Q: What surface of the target does this binder cover?

A: A helical patch on an ABM domain-containing protein from Acetobacteraceae, where exposed aspartates and arginines lie among hydrophobic side chains. The binder is an antibody Fv. Every structure and binding outcome here is computed rather than measured.

Q: Here are the sequences, numbered sequentially along each chain rather than by an antibody scheme.

Target: MFIAMNRFKVRPDSEDMFLARWLDREVSLCGVPGFVAIRFMKGDVYETYILYASETTWVSREAFDDWKQSDVFRTAHRTAGQGEMLTIERRESNGFEVLKTVSALS

Starting design: VH: QVQLQESGPGLVKPSQTLSLTCSFSGFSSSTSGLNGGWIRQPSGKGLEWLAHIDQLDRKRYNPSLKSRLTISKDTSKNQVSLKITSVTAADTAVYFCAHINFFLGKLDYWGQGTLVTVSS VL: DIQMTQSTSSLSASVGDRVTITCRASQSINNYLNWYQQKPGKAVKLLIYYADELESGVPSRFSGSGSGTDYTLTISSLQQEDFATYFCQQGNTLDFTFGQGTKLEIK

Where do they meet?

A: Binder residues are marked heavy or light; the rest are the target's. The heavy loops cover Asp16, Leu19, Ala20, Leu23, Asp24 and Arg25. The light loops reach Asp16, Met17, Arg78, Thr79 and Gln82, and both chains meet Arg21.

Q: In the first trial, would heavy Leu56 to Gln tighten or loosen the grip?

A: Loosen it, the prediction says. In CDR-H2, the leucine rests against Leu23, a hydrophobic contact that a polar amide probably suits less well. The variant cannot be placed reliably, and the start remains the working design.

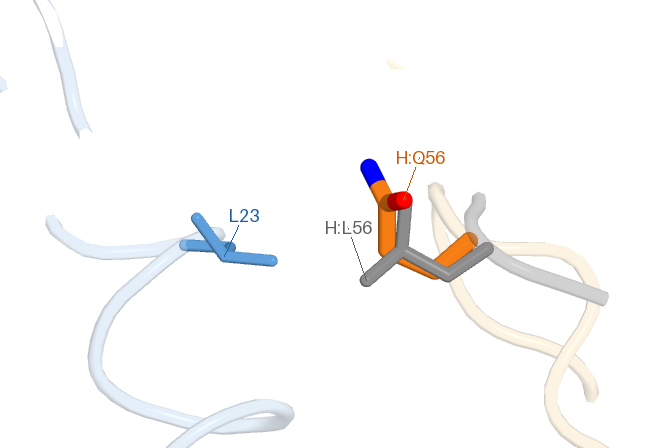
Heavy Leu56 to Gln beside Leu23, with the old side chain gray, the new one orange and the target blue. Only one of the repeated predictions is pictured each time, with dashes for its possible hydrogen bonds; the discussion ignores those that don't recur across predictions.

Q: What happens to binding with light Asn92 to Tyr?

A: Predicted binding improves, and the substitution is kept. This CDR-L3 position only grazes Met17 and Arg21 as asparagine; as tyrosine, its backbone hydrogen-bonds to Arg21. The ring may help position the loop, although heavy Gln55 and Phe102 each lose a contact.

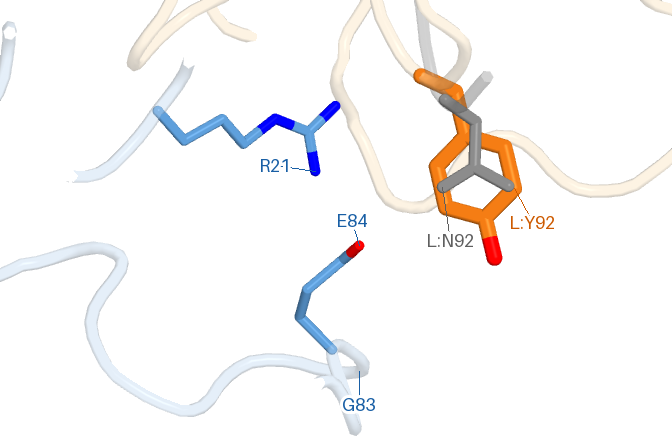
Light Asn92 to Tyr, with target Arg21, Gly83 and Glu84.

Q: Does combining heavy Asn35 to His, light Tyr32 to Asp and light Asp52 to Glu make it bind less or more avidly?

A: Far less avidly, by prediction, with no dependable pose. The original residues respectively hydrogen-bond to Asp24, lie against Arg21 and form a salt bridge with Arg78. Any of the three changes could be responsible.

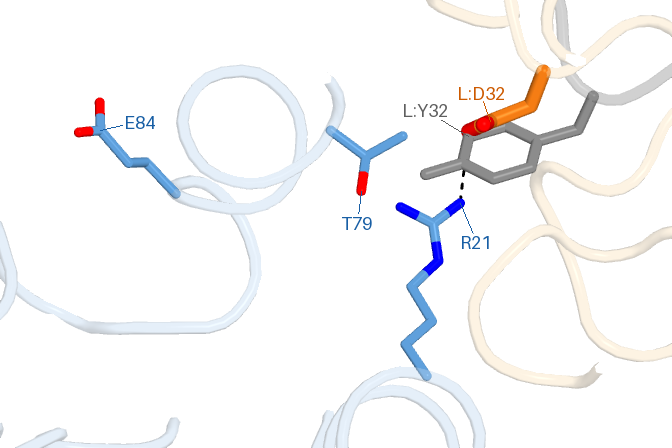
Light Tyr32 to Asp, with target Arg21, Thr79 and Glu84.

Q: Tell me whether heavy Arg58 to Ile leaves binding better or worse.

A: Far worse in the model. This CDR-H2 arginine forms a salt bridge with Asp16, hydrogen-bonds to its backbone and leans on Leu19. Isoleucine merely touches Asp16 and the pose shifts, suggesting that the long, charged side chain is an anchor.

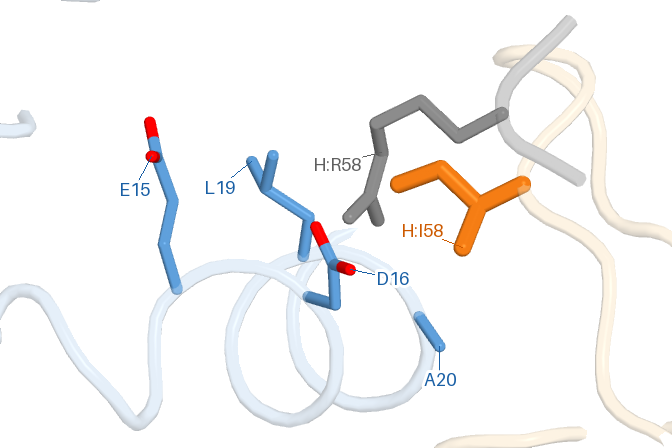
Heavy Arg58 to Ile, with target Glu15, Asp16 and Leu19.

Q: Would heavy Arg58 to Phe tighten or loosen the grip?

A: Loosen it greatly, as modelled, leaving no reliable pose. An aromatic ring apparently cannot replace arginine's charge and hydrogen bonding either.

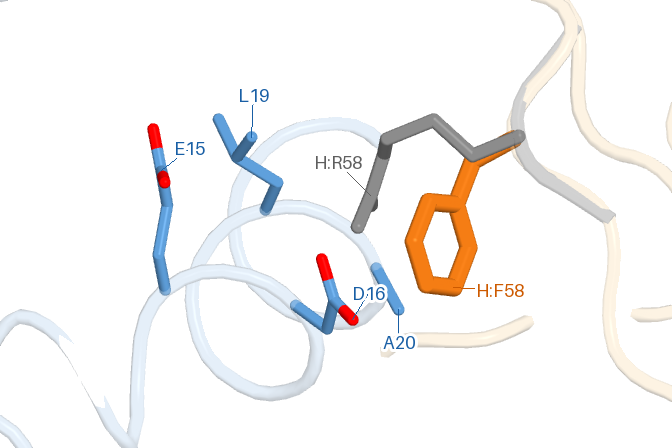
Heavy Arg58 to Phe, laid onto the earlier pose near target Asp16 and Leu19.

Q: What happens if we go with heavy Arg60 to His, heavy Phe103 to Ala and light Glu53 to Ser?

A: Computed binding improves, and all three carry forward. In CDR-H3, alanine still meets Arg21, Asp24 and Arg25, so the ring seems dispensable. Light Ser53 replaces a salt bridge to Arg78 with a hydrogen bond, while heavy position 60 has no steady contact either way. No single substitution can take the credit.

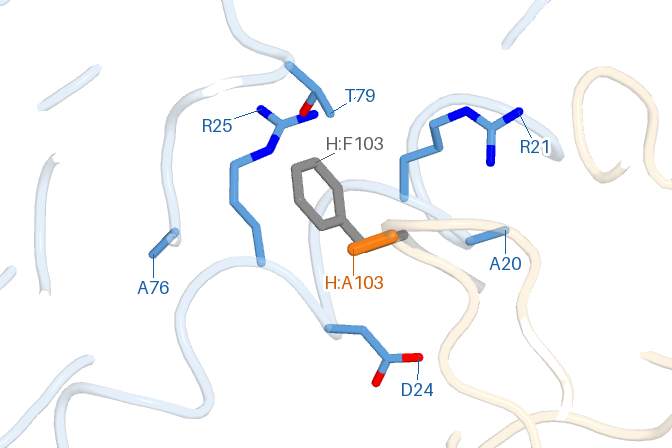
Heavy Phe103 to Ala, with target Arg21, Asp24 and Arg25.

Q: With heavy Ala103 to Phe, light Ser53 to Asp and light Tyr92 to Asn, does it bind less or more avidly?

A: Less avidly, the model says. Yet the phenylalanine adds contact with Thr79, the aspartate pairs with Arg78, and the asparagine keeps the backbone bond to Arg21. These contacts do not explain the decline.

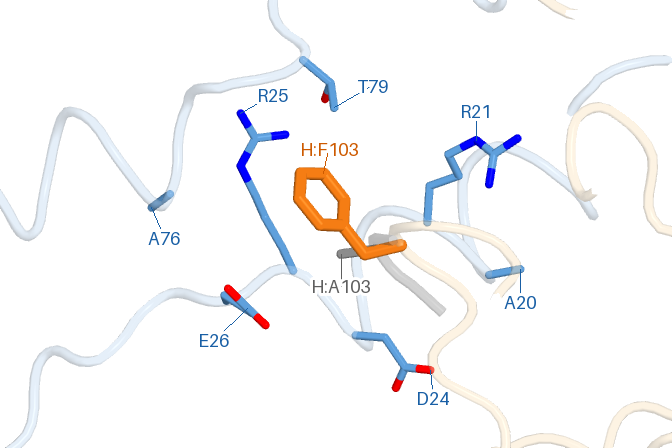
Heavy Ala103 to Phe, with target Arg21, Asp24, Arg25 and Thr79.

Q: Tell me whether heavy Thr31 to Leu, heavy Phe102 to Tyr and light Tyr32 to Glu leave binding better or worse.

A: Far worse, by prediction. Heavy position 31 leaves Cys30, and heavy 102 loses its backbone bond to Arg21. Light 32 trades packing against Arg21 and Thr79 for a salt bridge to Arg21. The individual costs cannot be separated.

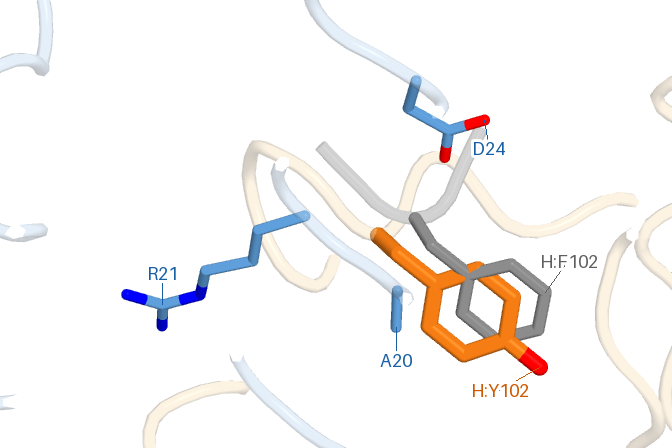
Heavy Phe102 to Tyr, with target Ala20, Arg21 and Asp24.

Q: Would light Gly91 to Asp tighten or loosen the grip?

A: Loosen it sharply, in the model. Aspartate keeps the backbone bond to Arg21 and adds a salt bridge, but light Tyr92 loses its own bond to that arginine. This stretch of CDR-L3 may need glycine's small size or flexibility.

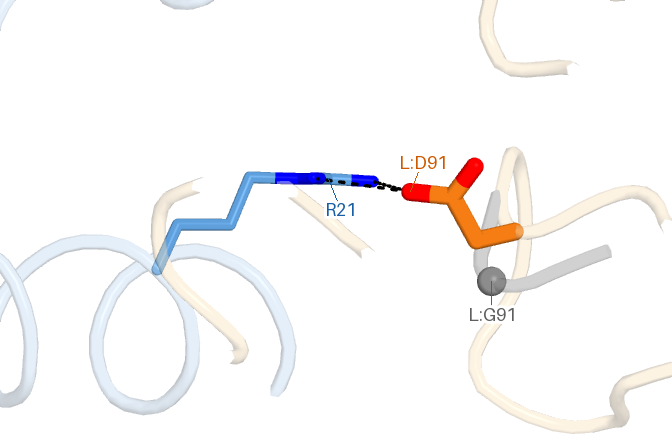
Light Gly91 to Asp beside target Arg21.

Q: What happens with heavy Phe102 to Leu, light Tyr32 to Trp and light Leu94 to Phe?

A: Predicted binding gets much weaker. The leucine preserves the contacts with Ala20, Arg21 and Asp24, the tryptophan swaps Thr79 for Gln82, and the phenylalanine adds Ala20 to Asp16 and Met17. Elsewhere, heavy Thr31 and Gln55 stop packing against Cys30 and Leu23, perhaps reflecting a poorer overall fit.

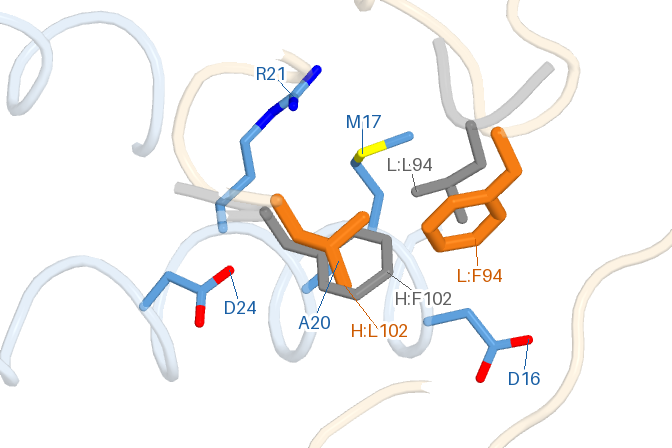
Heavy Phe102 to Leu and light Leu94 to Phe, with target Asp16, Met17, Ala20, Arg21 and Asp24.

Q: Does light Tyr32 to Trp alone bind less or more avidly than the working design?

A: About equally avidly, as computed, so tyrosine stays. Tryptophan still covers Arg21 and Thr79 and reaches Gln82, with mixed gains and losses elsewhere. This CDR-L1 site seems to accept either ring, so tryptophan alone does not explain the previous trial.

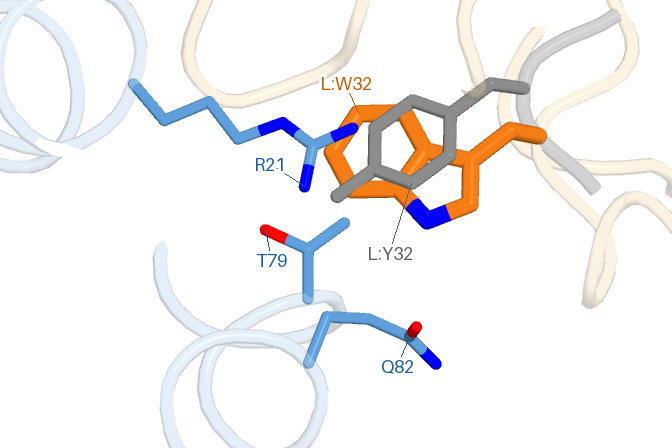
Light Tyr32 to Trp, with target Arg21, Thr79 and Gln82.

Q: Tell me whether heavy Ala103 to Gly leaves binding better or worse.

A: Worse, the prediction says. Alanine sits against Arg21, Asp24 and Arg25, whereas glycine only brushes that helix. The methyl group probably fills space or steadies the loop, and new contacts between light Asn30 and Gln82 do not compensate.

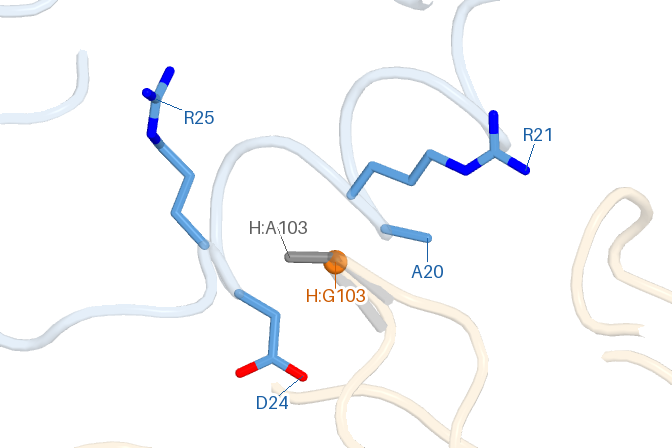
Heavy Ala103 to Gly, with target Arg21, Asp24 and Arg25.

Q: Would heavy Ile100 to Gln tighten or loosen the grip?

A: It is expected to loosen it. Both residues scarcely reach Asp24, but with glutamine, heavy Asn35 loses its hydrogen bond there and heavy Thr31 leaves Cys30. This CDR-H3 isoleucine may support the neighbouring loop.

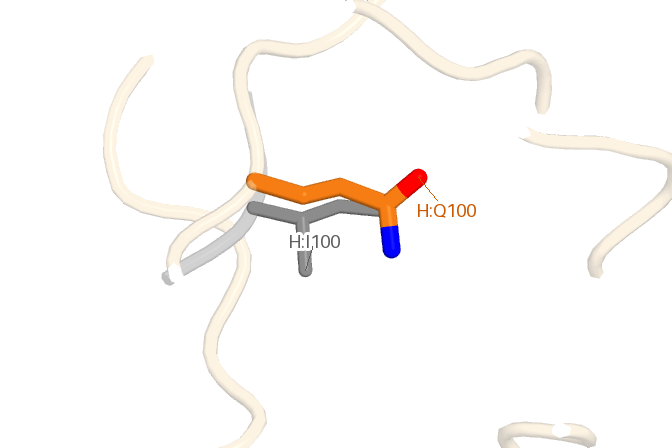
Heavy Ile100 to Gln, with no target residue close enough to draw.

Q: What happens with heavy Thr31 to Ile and light Asn30 to Ser?

A: Nothing really; modelled binding is roughly unchanged, and neither is kept. Light position 30 skims Gln82 either way. Heavy 31, in CDR-H1, loses Cys30 while heavy Leu56 gains Leu19, so the Cys30 contact looks expendable.

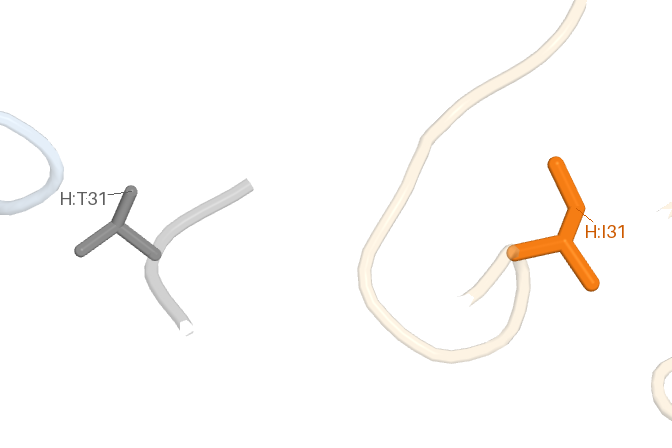
Heavy Thr31 to Ile, with the old binder laid onto the new pose and no target residue close enough to draw.

Q: Does the light Tyr32 to Ala variant bind less or more avidly?

A: Less avidly, by prediction. Alanine loses the ring's contacts with Arg21 and Thr79, and heavy Phe102 loses its backbone bond to Arg21. Since tryptophan is tolerated, a broad aromatic face seems to be what counts.

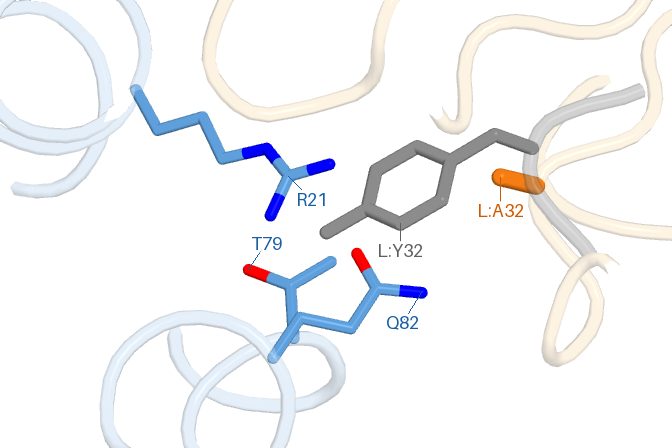
Light Tyr32 to Ala, with target Arg21, Thr79 and Gln82.

Q: Tell me whether heavy Arg58 to Ile, heavy Phe102 to Leu and light Gly91 to Val leave binding better or worse.

A: Far worse, as computed, with no trustworthy pose. The original residues hold Asp16, Arg21 and Asp24 between them. The isoleucine is very costly alone, so this says little about the other two.

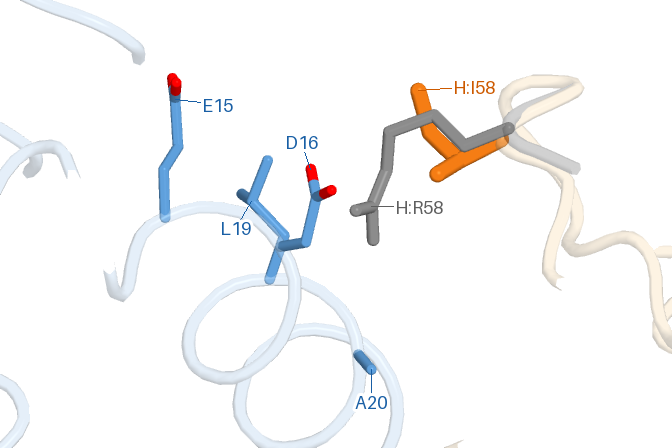
Heavy Arg58 to Ile, laid onto the earlier pose near target Asp16 and Leu19.

Q: Would light Tyr50 to Asp tighten or loosen the grip?

A: Loosen it greatly, the model says. This CDR-L2 tyrosine lies across Arg78 and Thr79 and hydrogen-bonds to Gln82. Aspartate offers only a salt bridge to Arg78, apparently a poor exchange for the ring and hydroxyl.

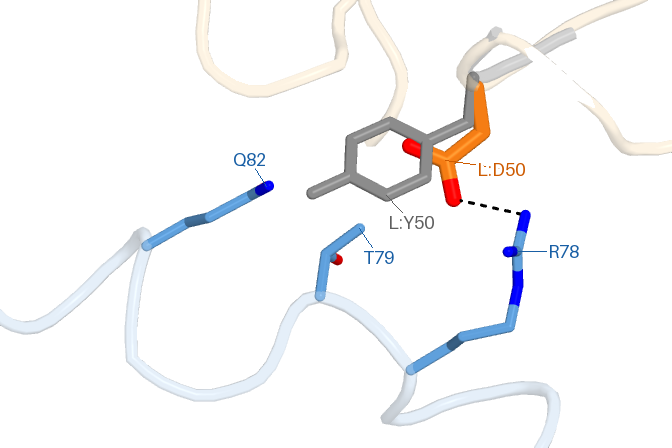
Light Tyr50 to Asp, with target Arg78, Thr79 and Gln82.

Q: What happens with heavy Leu104 to Phe and light Asp95 to Glu?

A: Predicted binding improves, and both are kept. In CDR-H3, phenylalanine settles against Thr79, which leucine hardly reaches. Light Tyr32 gains a hydrogen bond to Arg21, while heavy Ala103 loses Arg21 and Arg25. Light position 95 has no steady contact either way, so the ring is the likelier cause, though no trial isolates it.

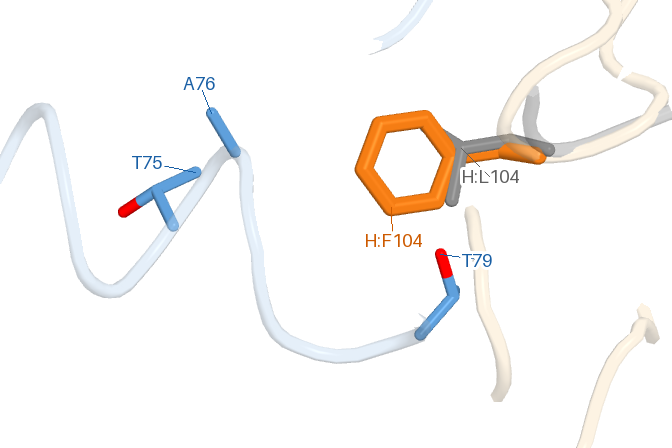
Heavy Leu104 to Phe, with target Thr75, Ala76 and Thr79.

Q: Which design comes out best overall?

A: That one, with a confidently modelled interface and far better predicted binding than the start. It carries heavy His60, Ala103 and Phe104, and light Ser53, Tyr92 and Glu95.

Final design: VH: QVQLQESGPGLVKPSQTLSLTCSFSGFSSSTSGLNGGWIRQPSGKGLEWLAHIDQLDRKHYNPSLKSRLTISKDTSKNQVSLKITSVTAADTAVYFCAHINFAFGKLDYWGQGTLVTVSS VL: DIQMTQSTSSLSASVGDRVTITCRASQSINNYLNWYQQKPGKAVKLLIYYADSLESGVPSRFSGSGSGTDYTLTISSLQQEDFATYFCQQGYTLEFTFGQGTKLEIK

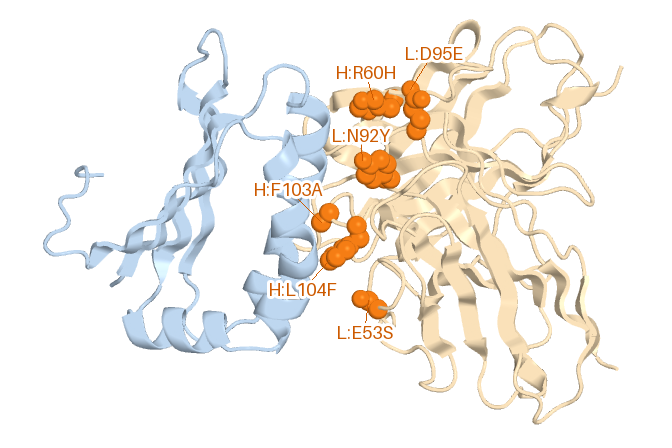
The final complex, target pale blue and binder pale orange, with side chains that differ from the start as orange spheres.

Q: What does this target want from a binder?

A: The predictions favor arginine at heavy 58 for Asp16, hydrophobic leucine at heavy 56 for Leu23, and isoleucine at heavy 100 as probable support. In the best model, Asp24 takes hydrogen bonds from heavy Asn35, Gln55 and the Phe102 backbone. Around Arg21, they favor an aromatic at light 32, with backbone bonds from light Gly91 and Tyr92. Alanine at heavy 103 beats glycine. Around Arg78 and Thr79, they favor light Tyr50 and probably heavy Phe104.

They disfavor replacing heavy Arg58 with a hydrophobic residue, removing the rings at light 32 or 50, and putting acids at light 50 or 91. At those last two sites, a new salt bridge to a target arginine comes with much weaker predicted binding.